Q: The target is a beta/gamma crystallin from Methylobacteriaceae.

Target sequence: MTRSPFLMLLVLALASAGPAPVNAAEPFRRLPGRDLTARLPGMELTEDVHWTYGFERGGRQRSVSMGTIRTGAWRVRGDELCLDGGPDGARCFQVWAAGNAVDLRRDDGTLPDAGILHKPQSRR

Starting nanobody, numbered sequentially along the chain: QVQLQESGGGLVQAGSSLRLACAATGSIGSIYRMGWYRQAPGKQRGMVAIINNAGETFYADSVKGRFTISRDNAKNTVYLQMNSLKPEDTATYYCHAIISAAGGSPNNPHSYWGQGTQVTVSS

Co-folded model of the target and the binder:
């Protein structure tokens, strides 16, 4: 008869819960294009109230803003996320992240689209 | 458990100043972003100002030069100093934060909203 050694996952990750962030906390950093390609497919970015960006695998973008549904394309160009634009062409963003906290930032002085990156589909 | 508590709203005359405060309490791990949104009757909630864990600040155009966001990291508190208030600043002001709980994964923050504090600016 074999005795199974501990089946219990002894996860020390809980011990890594640090104090509230100060100036040494995990800061927002810009994600390079490889990280965008790895992290965005199949995910949604939302602040839970007003808008959602959906990044489907294969490059389809479906978003909701103020109740309006929009369908287009997304792609990574260099180190930027680009969404199909309307008459003004593609709109491209620098993507900044701290864990799953994500900003879409532009150089034009507009407010970032600030939200959380997570999976859209429910787990069973 | 994380909660956000706003304070500092009120009824003031145009040209007055107010200072809002929002304290995050409970099992706070990492605070990635805090900020303020506002919603006037019949309008959608809009971002006013945010500050992140690198100290970067961003403002809506309608409040630039009049409002200042700041934080006290020791108190997990963000402030909105609102100067030269106008009747169009009348709204419910909501604190918003992106926070991971203590004992949880730092890579898995959640969005939290306060209950709102009323600011009314009469002409």

All structures and effects on binding here come from computation, with nothing measured in the laboratory.

What does the first trial, N107R in the binder's CDR3, do?

A: It is expected to leave affinity about the same. N107 rests against the target's G99 and hydrogen-bonds to its N100 through the backbone. Arginine keeps a backbone bond but loses the G99 contact and brings a positive charge near the target's R39. Main-chain bonding may explain the tolerance. The starting design remains the parent sequence.

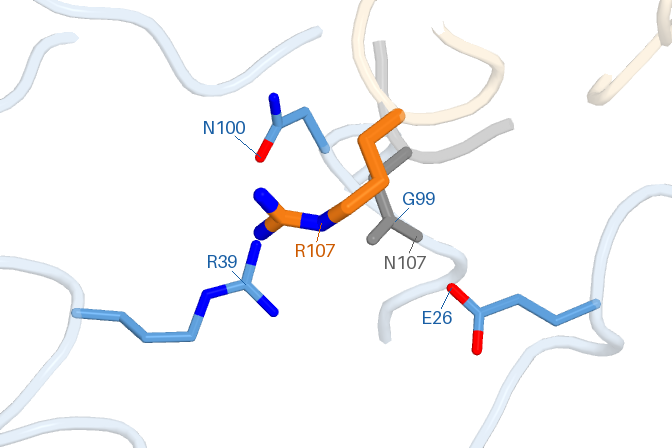
N107R near target E26, R39, G99 and N100, with the old side chain gray, the new one orange and target residues blue. Each close-up shows one of several predicted models, with close polar atoms joined by dashes; some don't hold up in repeat predictions, and the text doesn't count them.

Q: What about F58D, in CDR2?

A: That mutation is expected to reduce affinity and is not kept. The binder's F58 lies against the target's R105 and P112, and with aspartate the complex cannot be modelled reliably. Although aspartate could in principle pair with arginine, the ring's broad surface seems to matter more.

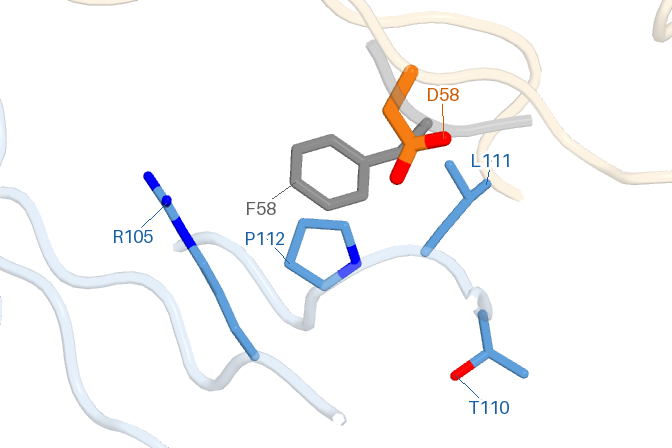
F58D with target R105, T110, L111 and P112.

Q: How does P109T in CDR3 fare?

A: No real change in affinity is expected, so proline stays. It only grazes the target's N100, A101 and I116, and threonine still brushes N100 and I116. A compact replacement apparently fits at this edge of the interface.

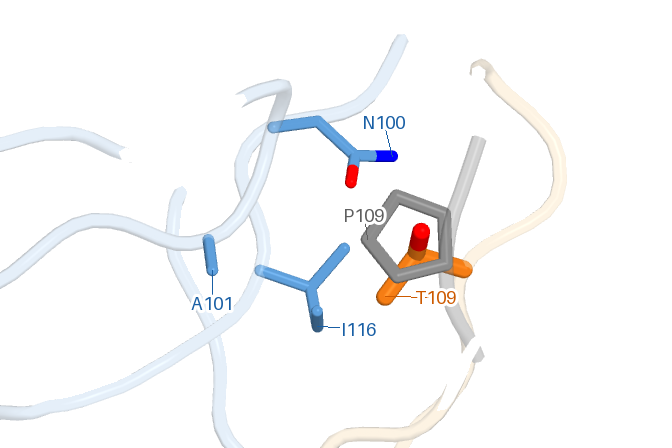
P109T beside target N100, A101 and I116.

Q: And F58Q?

A: It is expected to reduce affinity sharply and is discarded. The ring's contacts with target R105 and P112 give way to an uncertain binding mode. Since glutamine is neutral, aspartate's charge is unlikely to be the whole explanation for the earlier loss.

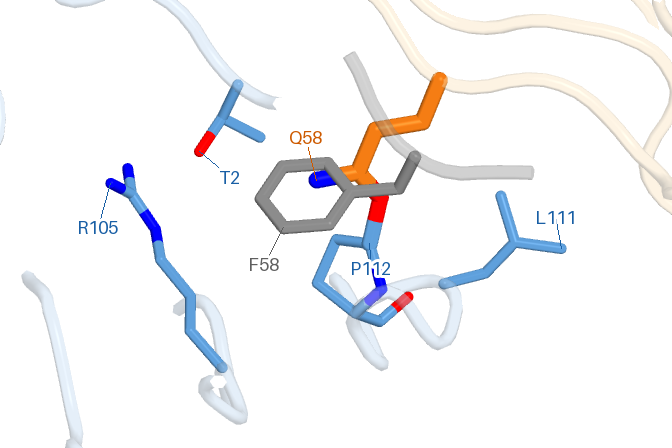
F58Q with target T2, R105, L111 and P112.

Q: What happens with Y59Q, next door in CDR2?

A: This one is expected to enhance affinity, and it enters the parent sequence. Tyrosine and glutamine both make only glancing contact with the target's L111. Elsewhere, binder Y32 gains contact with target A25, while binder N53 loses contact with target P27. These small shifts do not clearly explain the gain.

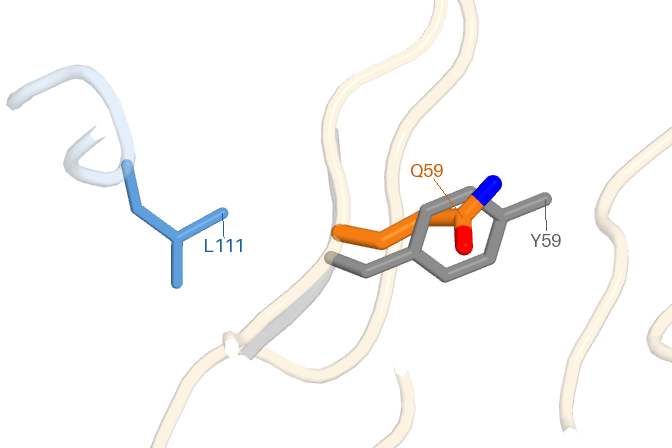
Y59Q next to target L111.

Q: What does N107D do in CDR3?

A: Enhanced affinity is expected, so D107 is carried forward with Q59. Aspartate gives up asparagine's contact with target G99 but bonds main chain to main chain with target N100, and binder N53 regains target P27. The loop may sit a little better, though no salt bridge appears to justify crediting the charge.

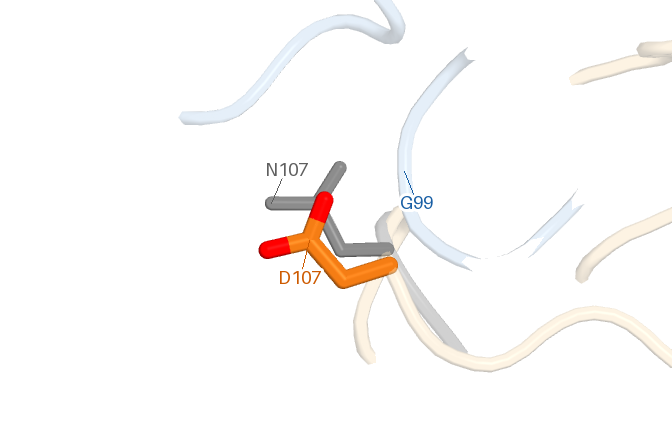
N107D next to target G99.

Q: And the neighboring mutation P106N?

A: A large reduction in affinity is expected, and proline is retained. Binder P106 sits against the target's N23, whereas the asparagine variant has no dependable placement on the target. Proline restricts the backbone, so it may hold CDR3 in shape as well as supplying a contact.

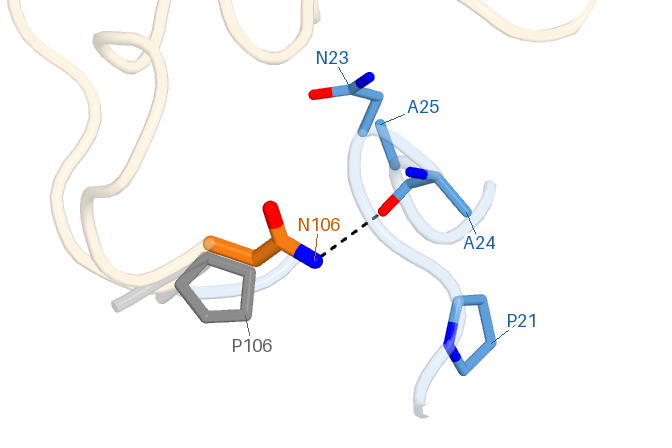
P106N with target P21, N23, A24 and A25.

Q: How does H110V, further along CDR3, turn out?

A: It is expected to enhance affinity and joins the parent sequence. Histidine and valine alike only skim the target's I116, so the contacts offer no explanation. Valine's preference for an extended backbone could help the loop, but that is conjecture.

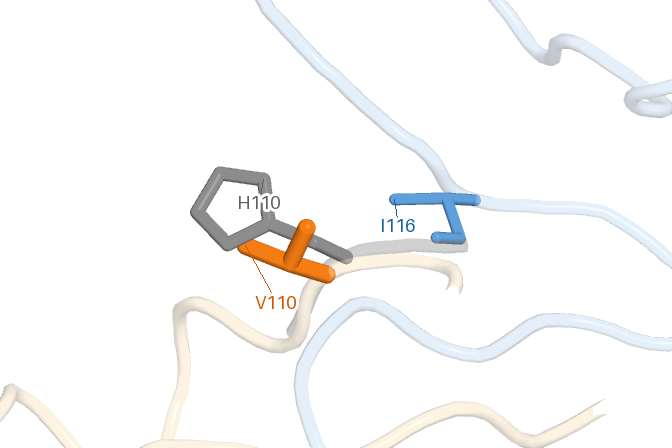
H110V beside target I116.

Q: What about I98V, near the start of CDR3?

A: Valine is expected to enhance affinity here, and it is adopted. Both side chains pack against the target's I116, on a strand. Removing a methyl group preserves that hydrophobic pairing and might ease the fit, although the contacts themselves show no difference.

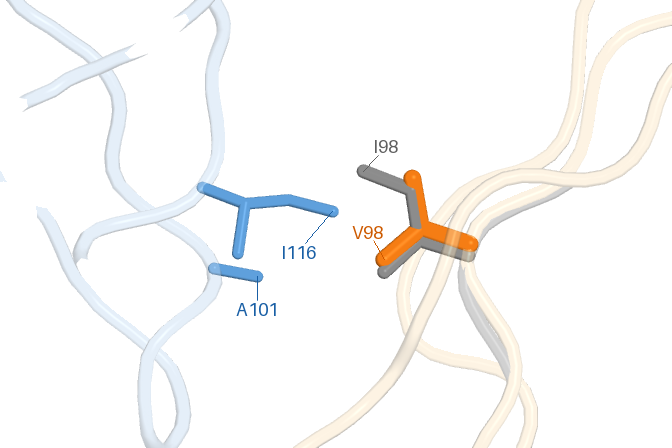
I98V with target A101 and I116.

Q: Back in CDR2, what does N52R do?

A: It is expected to reduce affinity greatly, so the parent sequence stands. Binder N52 nestles against the target's F28, and with arginine no trustworthy complex emerges. A long, positive side chain may be hard to accommodate near target R105 and the binder's own R33.

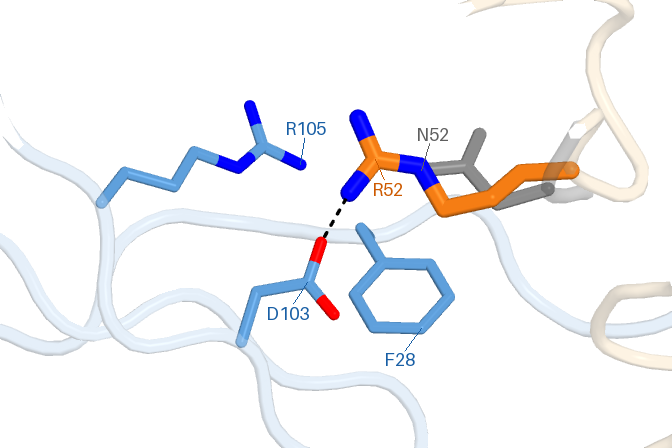
N52R with target F28, D103 and R105.

Q: And N52F?

A: Reduced affinity is expected, though less severely, and N52 stays. Phenylalanine keeps target F28 and reaches D103 and P112, while binder Y37 gains a hydrogen bond to target E47. However, binder R33 loses its salt bridge to target D103 and trades its backbone partner, V102, for G115. The ring seems to gain contacts at the expense of a more valuable interaction, which suggests that this position suits a small residue.

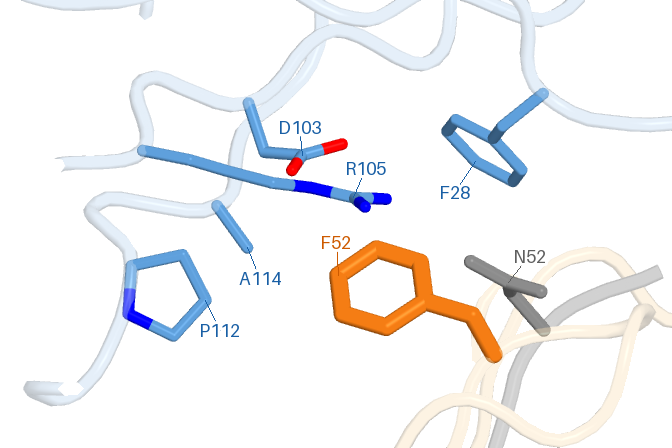
N52F with target F28, D103, R105, P112 and A114.

Q: What if the binder's D107 reverts, with D107N?

A: Affinity is expected to hold steady, and D107 remains. In this parent sequence, both residues touch target G99 and make the same backbone bonds to target N100. Aspartate's earlier advantage does not reappear, so it may depend on the surrounding sequence.

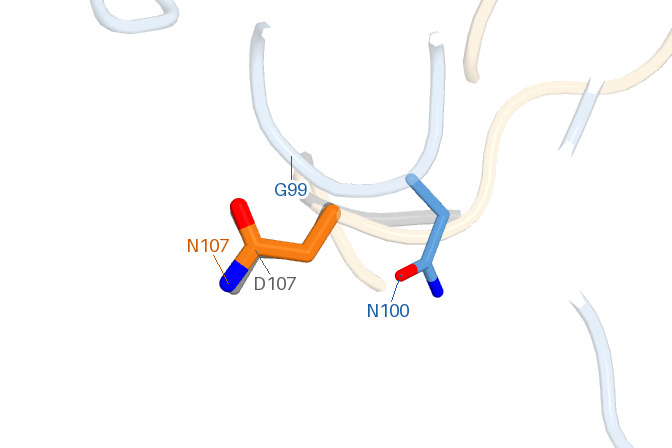
D107N beside target G99 and N100.

Q: How does R33Y in CDR1 fare?

A: The mutation is expected to reduce affinity substantially and is dropped. Binder R33 forms a salt bridge with target D103, hydrogen-bonds to the backbone of V102 and lies against A114. Tyrosine keeps the A114 contact and bonds to the backbones of target A114 and G115, but the salt bridge and the V102 bond are gone. Neutral hydrogen bonds appear to be a poor exchange for the charge pair.

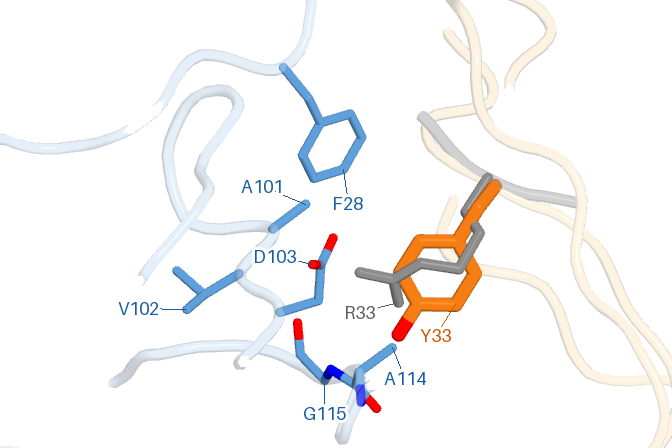
R33Y with target F28, A101, V102, D103, A114 and G115.

Q: What about D107S in CDR3?

A: It is expected to make little difference to affinity, and the parent sequence is unchanged. Serine loses the contact with target G99 but preserves the backbone bonds to target N100. Together with the arginine and asparagine results, this suggests that the main chain does most of the work here.

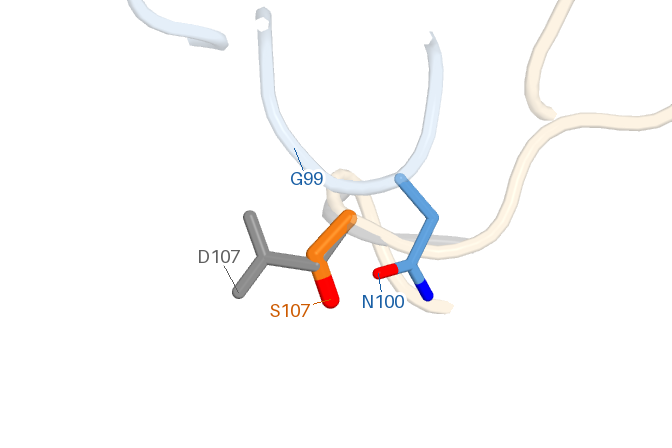
D107S beside target G99 and N100.

Q: And F58L in CDR2?

A: A steep reduction in affinity is expected, so F58 is kept. The ring's packing on target R105 and P112 is replaced by a complex too uncertain to interpret. Leucine is hydrophobic, yet it serves no better than the polar replacements. A flat aromatic face, able to lie against arginine and proline, is probably what suits this patch.

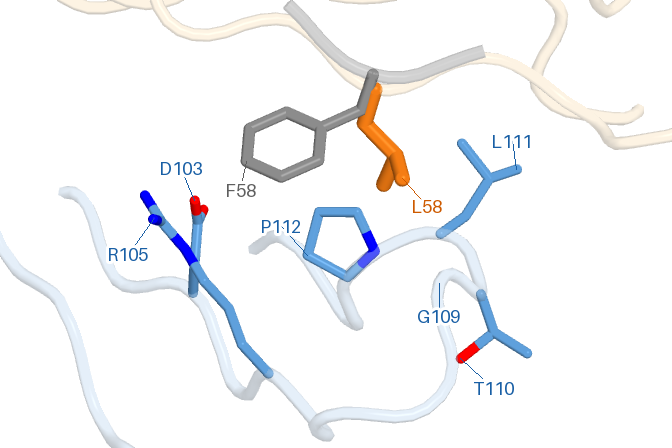
F58L laid onto the parent sequence's pose, with target D103, R105, G109, T110, L111 and P112.

Q: What does R33N do in CDR1?

A: It is expected to reduce affinity markedly and is not adopted. Asparagine touches target F28 and hydrogen-bonds to D103, but lacks arginine's salt bridge and its contacts with target V102 and A114. Simply reaching D103 seems insufficient, and as with tyrosine, the missing positive charge is a likely cause.

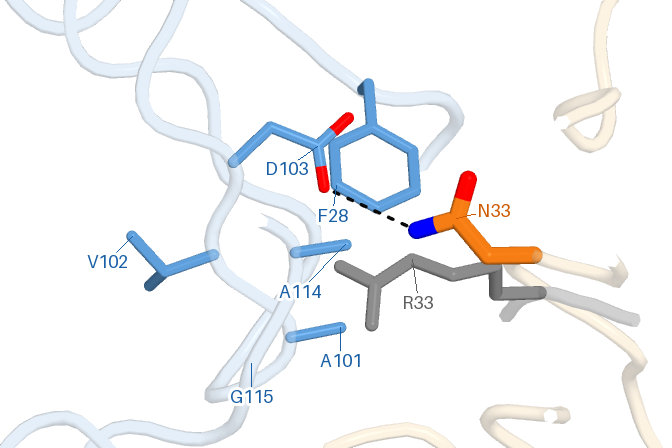
R33N with target F28, A101, V102, D103, A114 and G115.

Q: How about P109Q in CDR3?

A: Affinity is expected to be greatly reduced, and P109 stays. Proline has only faint contact with target N100, A101 and I116, yet the glutamine variant cannot be placed with confidence. Threonine was tolerated in an earlier parent sequence, so losing proline's rigidity is an incomplete explanation. Glutamine's greater length may disturb the loop.

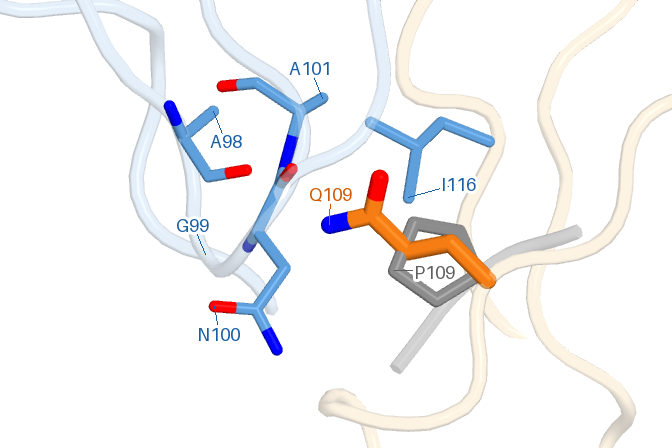
P109Q laid onto the parent sequence's pose, with target A98, G99, N100, A101 and I116.

Q: And N53W in CDR2?

A: It is expected to reduce affinity heavily and is set aside. Binder N53 hydrogen-bonds to the backbones of target E26 and F28 and rests against P27. Tryptophan makes no consistent contact with the target. The exposed main chain of this loop appears to suit a small amide far better than a bulky ring.

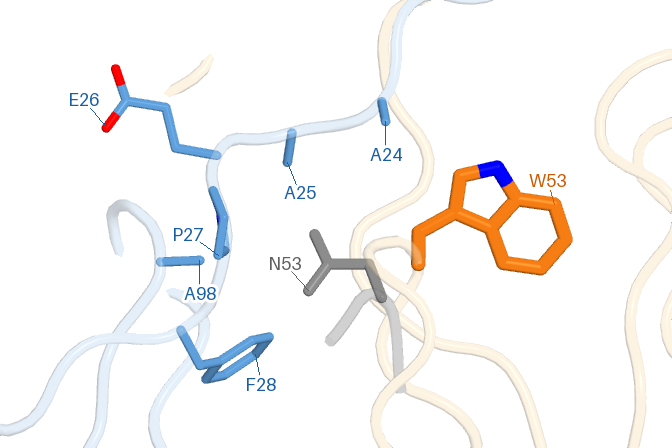
N53W with target A24, A25, E26, P27, F28 and A98.

Q: Which design comes out best overall?

A: It is the parent sequence carrying Y59Q, I98V, N107D and H110V. It is expected to have much higher affinity than the starting design, and its interface is modelled with confidence.

Final sequence: QVQLQESGGGLVQAGSSLRLACAATGSIGSIYRMGWYRQAPGKQRGMVAIINNAGETFQADSVKGRFTISRDNAKNTVYLQMNSLKPEDTATYYCHAVISAAGGSPDNPVSYWGQGTQVTVSS

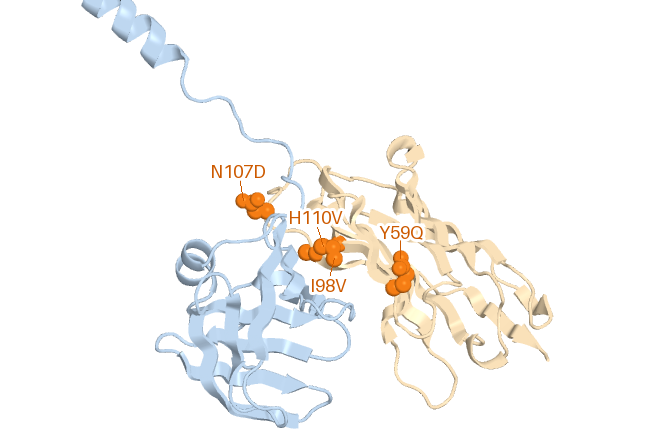
The final complex, with the target pale blue, the binder pale orange and side chains that differ from the start as orange spheres.

Q: What does this target want from a binder?

A: The predictions favor a core of four binder residues: positively charged R33 paired with target D103, aromatic F58 against target R105 and P112, compact N52 against target F28, and N53 bonding to the backbones of target E26 and F28.

In CDR3, they favor proline at 106, a compact residue at 109, and valine at both 98 and 110, near target I116. Binder position 107 accepts varied side chains while its backbone bonds to target N100. Glutamine is preferred to tyrosine at binder position 59, for reasons the contacts leave open.

Other modelled contacts are untested by mutation, including the salt bridge from binder E56 to target R105, hydrogen bonds from binder H96 and S111 to target D48, and framework packing around target V49, H50, M66 and L111.

The predictions argue against removing the binder's charge at 33 or its ring at 58, adding bulk at 52 or 53, and placing asparagine at 106 or glutamine at 109. The computed gains come from changes around the core that leave its main interactions intact.